How can a small protein cover a surface where oily and aromatic side chains lie among charged ones? It has to bury the first kind without stranding the second. That was the problem posed by a largely helical site on a DUF6451 domain-containing protein from Eumetazoa.

Target sequence: MLHTIWKSKQYSLRTKIRLYNSNVKSVLLYGSECWRVVESDMQKINAFHNGCLRRICRIFWPGRISNEDLYKNTNCRNVVLEIKQRRLQWLGHVLRMDQNCIPKVALRWTPPGKRKQGRPNTTWRRTVTSELKTANLTWGEAQHAAQDRTRWKQIVAALCSSRNEED

Starting binder: SKSPFTQFLDEELEAQRAYHREYMKIYRRRERERAKGMSPAVEKEIEEEFERLDEIFERVLAELVARFRKIMAAHQ

Here is the predicted structure of the unmutated complex.
């Protein structure tokens, strides 16, 4: 099914992108809000995603375009920013939840590099804390801000519209 | 040693590079044939080569999704 859609000139580029988002990207990003990933893995995920977009658009002929132009032409965004947004949105839900649930949710997914000592290493929490620092928010300040859903949405949008790490 | 997640990403990125290499072979042939005044028969043959390559891409994506789900399920 995807092959027929991919090669067909009868389907618009927008339709092909929509099908990719729903059938491939959504599965690849499932649970990404809980991922503990290193920067190199984030870069690999982004490269894979951009490669798929280029193939759908048939953009790998001579004269490849920049990632920024690719996103403009496909109305897509950097998938690293999308993962960051998912993580921060999920953090807002976690911070609003019953206090008894927060530690369990924050520790449920620990990829390779898990500590062997008796105390859990919450690498996910360290990642989120680092992301919050770019907005000058401590964990406690984030916890307070998260109680206002509208303010939390604004904080997440501001953090995910910046490309500071890319400069 | 690499984690299963990192190994998965490396394998899929290599698959994308291999796909691109095959695409460029077909693309370059098409450009050569266009310069010669490509016949309808040759045009159809080249279109079929692109179709075969797209079939491989679809199978790779379906397999990728299944493998990724297994990796994520094993860590829940």
């Amino acid at each position: 099914m995807l092959h027929t859609i991919w090669k067909s000139k009868q389907y618009s580029l927008r339709t092909k992108i929509r099908l990719y988002n729903s059938n491939v990207k959504s599965v690849l990003l499932y649970g990404s809000e809980c991922w503990r990933v290193v920067e190199s893995d984030m870069q690999k995920i982004n490269a894979f995603h951009n490669g798929c977009l280029r193939r759908i658009c048939r953009i790998f002929w001579p004269g490849r375009i920049s990632n920024e132009d690719l996103y403009k032409n496909t109305n897509c965004r950097n998938v690293v920013l999308e993962i960051k947004q998912r993580r921060l949105q999920w953090l807002g839900h976690v911070l609003r939840m019953d206090q008894n649930c927060i530690p369990k949710v924050a520790l449920r997914w620990t990829p390779p590099g898990k500590r062997k000592q008796g105390r859990p290493n919450t690498t996910w929490r360290r990642t989120v804390t680092s992301e919050l620092k770019t907005a000058n928010l401590t964990w406690g300040e984030a916890q307070h801000a998260a109680q206002d859903r509208t303010r939390w949405k604004q904080i997440v949008a501001a953090l995910c519209s910046s490309r500071n790490e890319e400069d | 040693s690499k984690s299963p997640f990192t190994q998965f990403l490396d394998e899929e990125l290599e698959a994308q590079r291999a796909y691109h290499r095959e695409y460029m072979k077909i693309y370059r042939r098409r450009e050569r044939e266009r310069a010669k005044g490509m016949s309808p028969a040759v045009e159809k043959e080249i279109e079929e080569e692109f179709e075969r390559l797209d079939e491989i891409f679809e199978r790779v994506l379906a397999e990728l999704v299944a493998r990724f789900r297994k990796i994520m399920a094993a860590h829940q």

All structures and outcomes here were predicted by computer, with nothing measured at the bench. The binder met the target with two helices. In each trial, a script mutated the parent sequence, meaning the best design up to that point, and the result was compared with that parent.

## Trial 1: Both ends of the second helix

Had E51P+R69E been adopted, the predicted hold would have been weaker. Binder E51 had no steady partner, while R69 lay against target V27. The mutant could not be placed with confidence. Proline may have disrupted the helix, or the charge reversal may have hurt.

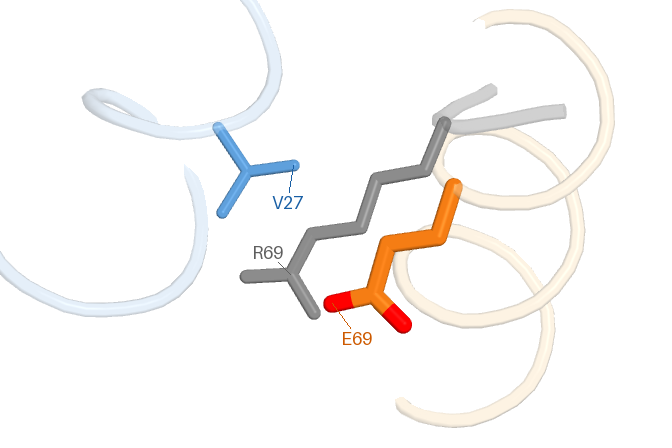
R69E near target V27, with the old side chain in gray, the new one in orange and target residues in blue. In every panel, a dashed line is a polar contact in that particular model; only those that persist from model to model count as bonds in the text.

## Trial 2: A ring in the first helix

L13F left the modelled hold looser. The binder's leucine had nestled against target K44, A47 and F48, but phenylalanine gave no reliable pose. The larger, stiffer side chain may not have fitted.

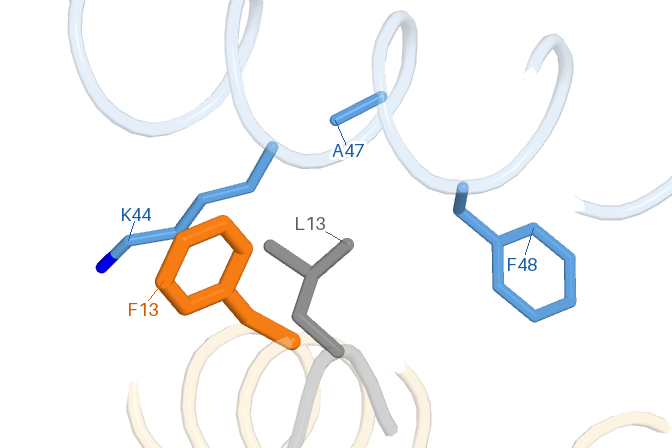
L13F with target K44, A47 and F48.

## Trial 3: Glutamate to tryptophan

Here E58W raised predicted binding. In the second helix, glutamate had touched target H3, whereas tryptophan reached target W6, K16, Y20 and I56. Its broad ring probably buried nonpolar surface that a small acid could not. E58W entered the parent sequence.

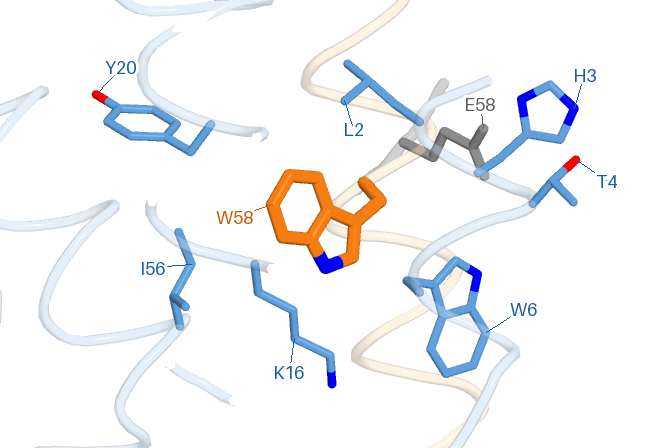
E58W with target H3, W6, K16, Y20 and I56.

## Trial 4: Position 13 alongside W58

With L13F added, the model expected a weaker grip. Phenylalanine kept none of leucine's contacts with target K44, A47 and F48, and found no lasting replacement. Binder L61 picked up target F48 and C52, evidently without making up the loss.

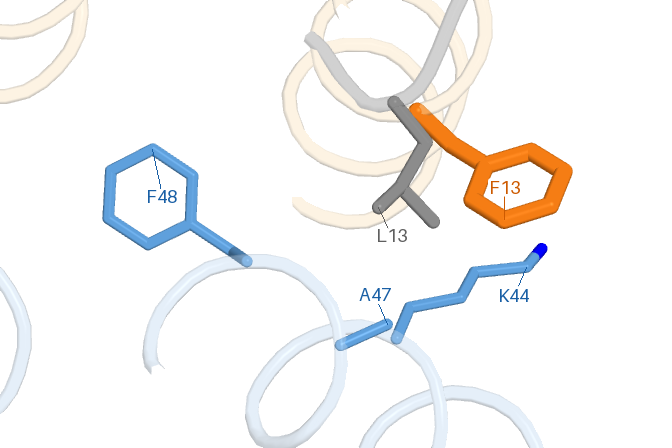
L13F beside target K44, A47 and F48.

## Trial 5: An aromatic residue in each helix

Y19F+F68L left the predicted hold tighter, and both mutations were carried forward. Without its hydroxyl, binder residue 19 lost a hydrogen bond to target R55 and its contact with F60. Binder L68 kept target V27 and L28 but gave up W35.

Those losses hardly explain a gain. The benefit may have arisen elsewhere, as binder H20 met target W61, binder Y23 met target R55, and binder E47 formed a salt bridge with target R58.

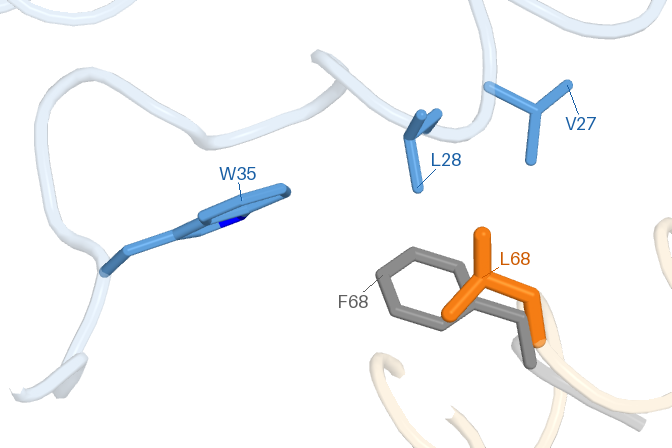
F68L with target V27, L28 and W35.

## Trial 6: Positions 13 and 58

Here L13F+W58E sharply lowered predicted binding. Binder F13 again had no stable contact. Glutamate at 58 touched target W6 and hydrogen-bonded to the backbone of K7, but surrendered tryptophan's reach to L2, I5, K16, Y20 and I56. Both helices thus lost nonpolar contacts at once.

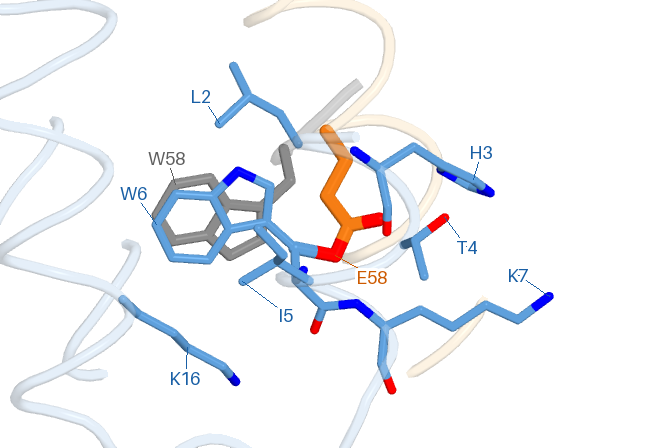
W58E with target L2, I5, W6, K7 and K16.

## Trial 7: Position 58 by itself

With W58E alone, the target was expected to be held more weakly. Glutamate met target H3, W6 and K7, and binder E55 gained a salt bridge to that lysine. These polar gains apparently could not replace the surface buried by tryptophan.

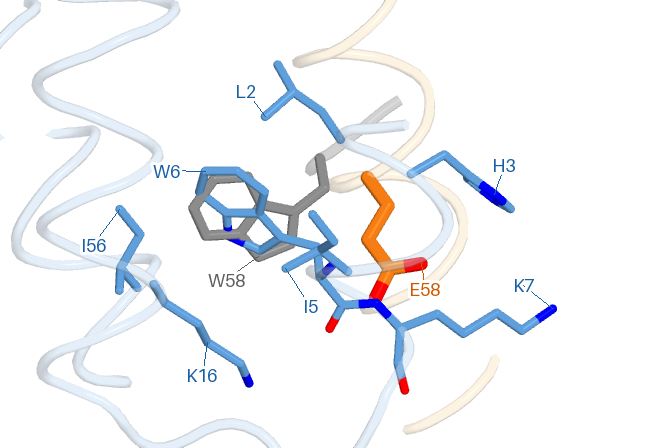
W58E with target H3, W6, K7 and I56.

## Trial 8: Position 13 by itself

L13F alone left the computed hold looser. Once more, the contacts with target K44, A47 and F48 vanished. Each mutation from trial 6 was therefore unfavorable separately in this parent.

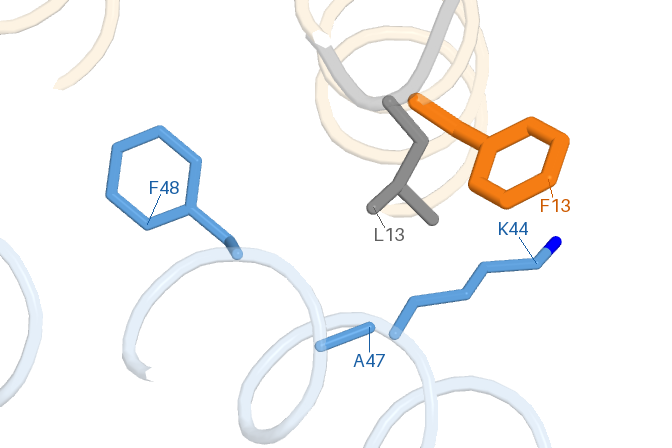
L13F near target K44, A47 and F48.

## Trial 9: The start of the first helix

Here F5L+L9P kept predicted binding about steady, so the parent stayed. Binder L5 retained target W35 and I45 but lost V37, and P9 gave up leucine's contacts with target D41, K44 and I45. Binder S3 gained target W35. Proline may be easier to tolerate near a helix's start, though the contacts did not fully explain the result.

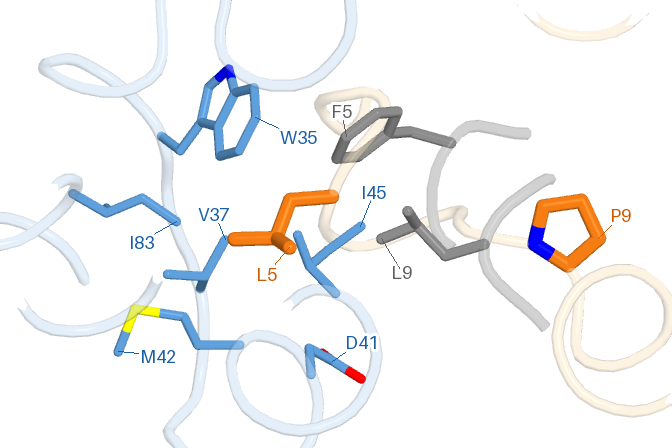
F5L+L9P with target W35, V37, D41 and I45, the old binder laid onto the new pose.

## Trial 10: Two shorter side chains

Adopting E47D+F50V would have weakened the predicted grip. Aspartate lost binder E47's salt bridge to target R58, perhaps for lack of reach, although binder E51 formed one instead. Binder residue 50 only grazed that arginine before and after. Binder W58 also lost target I5, so the cause was unclear.

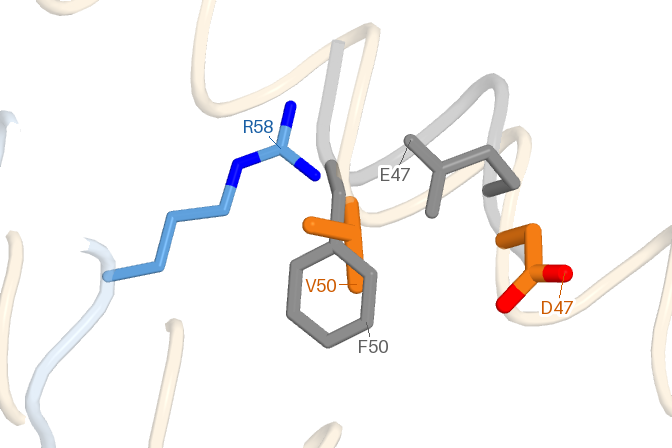
E47D+F50V with target R58.

## Trial 11: Two starting residues revisited

F19Y+W58E left the modelled hold looser. Binder Y19 regained contact with target R55 and F60, but E58 touched only target W6. As in trial 7, removing tryptophan was the likely cost, and tyrosine did not offset it.

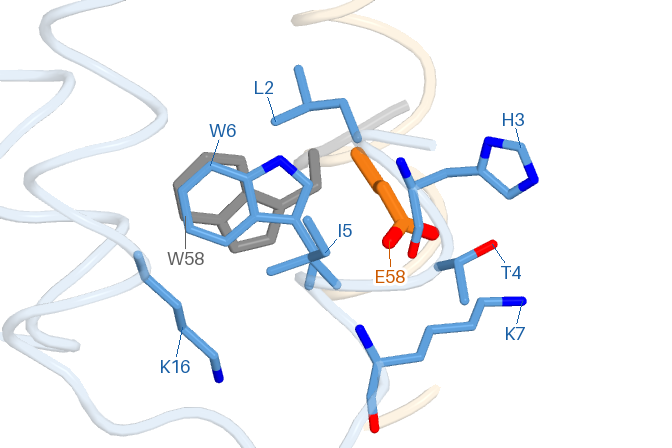
W58E with target L2, I5, W6 and K16.

## Trial 12: Aspartate to serine

Here D54S lowered predicted binding. In the second helix, aspartate had formed salt bridges with target R55 and R58, while serine merely brushed R58. Binder E47's bridge to that arginine went too. The paired positive charges seemed to need an acid opposite them.

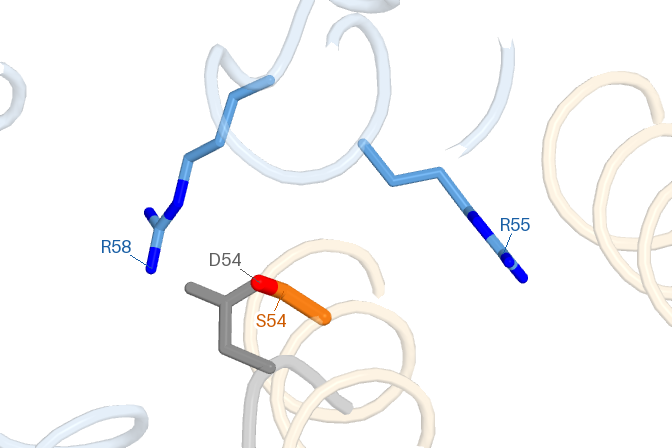
D54S with target R55 and R58.

## Trial 13: One methyl group

With I71V, the target was expected to be held about as tightly, and the parent was retained. Neither side chain, late in the second helix, had a steady partner. The pose shifted, and binder Y23 and Y27 engaged target W61 as binder H20 left it, apparently an even trade.

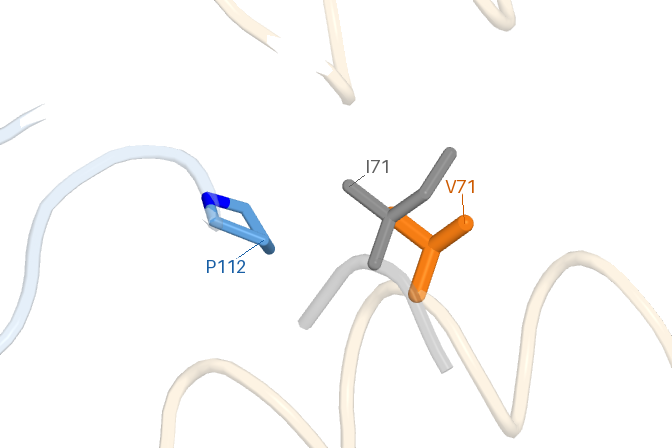
I71V with target P112.

## Trial 14: Two leucines in the second helix

L53T+L61I left the predicted hold looser. Threonine gained hydrogen bonds to target R55 where leucine had no steady contact, and I61 kept target V24. However, binder H20 and M24 both lost target W61. Threonine and isoleucine branch close to the backbone and suit helices less well than leucine, which may have contributed.

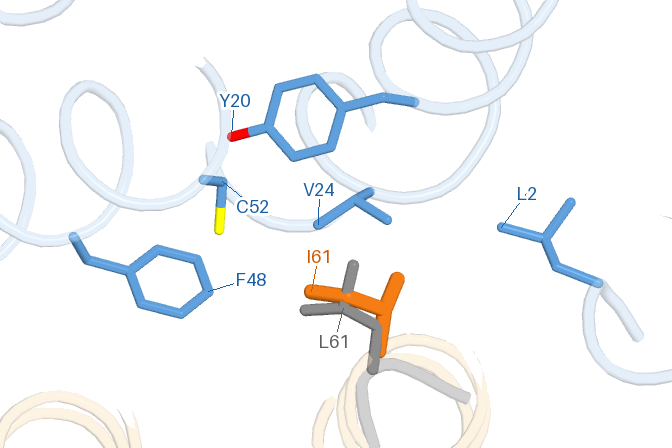
L61I with target L2, Y20, V24, F48 and C52.

## Trial 15: A charge reversal

Here E47K kept predicted binding roughly steady and was not carried forward. Lysine abandoned the salt bridge to target R58 and found no partner, while binder F19, Y23 and Y27 gained contacts with target F60 or W61. This bridge looked dispensable, so its loss alone was unlikely to explain trial 10.

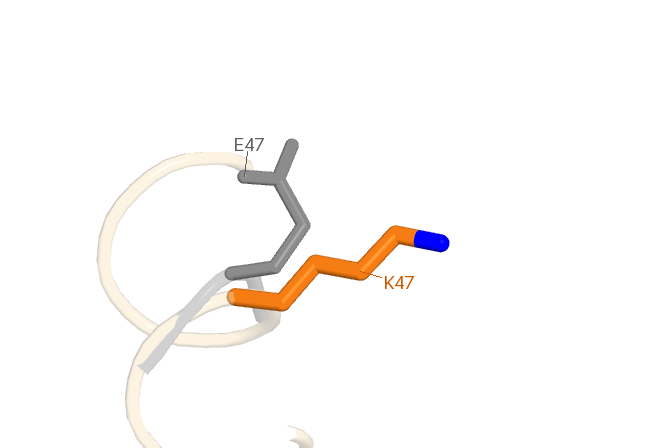
E47K, with the old binder laid onto the new pose and no target residue close enough to draw.

## Trial 16: Neighbors in the first helix

With E12Y+L13F, the model expected a tighter grip, and both mutations joined the parent sequence. Tyrosine kept glutamate's contact with target F48 and added C52. This time binder F13 settled against target K44, A47 and F48. The pose shifted, bringing binder S3 and P4 onto target W35 and taking binder Q16 off target F48.

Y12 may have reseated the helix so that phenylalanine fitted. E12Y was never tried alone, however, so the credit belonged to the pair.

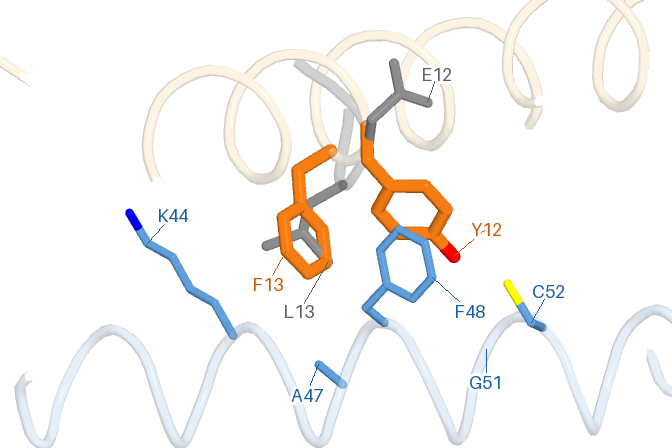
E12Y+L13F with target K44, A47, F48, G51 and C52.

## Trial 17: An amide and a valine

E55Q+L68V left the computed hold looser. Glutamine lost binder E55's contact with target W6. In the parent's shifted pose, binder L68 had touched target V27 and W35, but valine reached only V27, and binder I71 lost target W35 as well. Valine may have been too short, though either mutation could have been responsible.

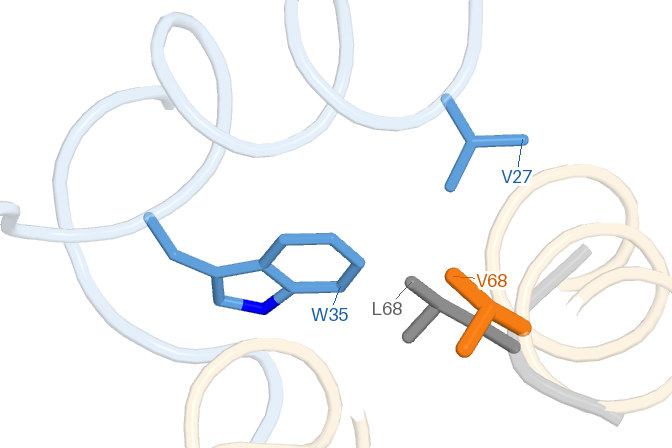
L68V with target V27 and W35.

## What the target wants

The best design came from trial 16 and carried E12Y+L13F+Y19F+E58W+F68L. It was predicted to bind far better than the starting binder, with a confidently modelled interface.

Final binder: SKSPFTQFLDEYFEAQRAFHREYMKIYRRRERERAKGMSPAVEKEIEEEFERLDEIFWRVLAELVARLRKIMAAHQ

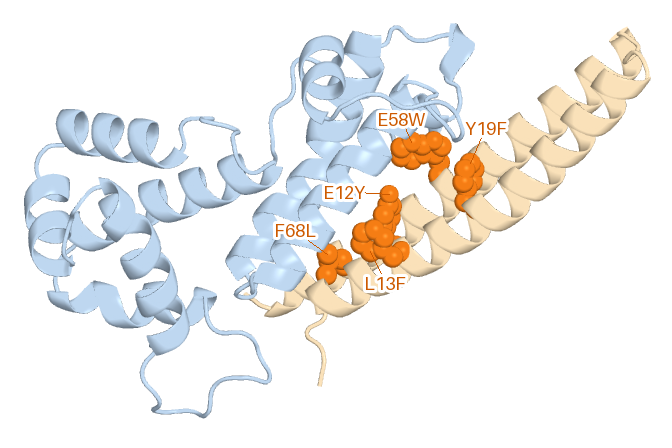
The final complex, with the target in pale blue, the binder in pale orange and side chains that differ from the start as orange spheres.

The predictions most clearly favored a large aromatic at binder position 58, against target I5, W6 and I56, and an acid at binder position 54, facing target R55 and R58. Around target F48, they favored binder Y12 and F13 together, with leucine preferred at 13 while 12 remained glutamate.

Nonpolar contacts completed the modelled interface, although their individual worth was not isolated. Binder F5, L68 and M72 surrounded target W35, and binder F19, Y23, M24 and Y27 covered the target loop from F60 to P62. Binder positions 47 and 71 tolerated the substitutions tried there singly.

The predictions argued against glutamate at binder position 58, serine at 54, and phenylalanine at 13 without its tyrosine neighbor. More tentatively, because these came in paired mutations, they discouraged proline, valine, threonine or isoleucine at the positions tried between 50 and 68 in the binder's second helix.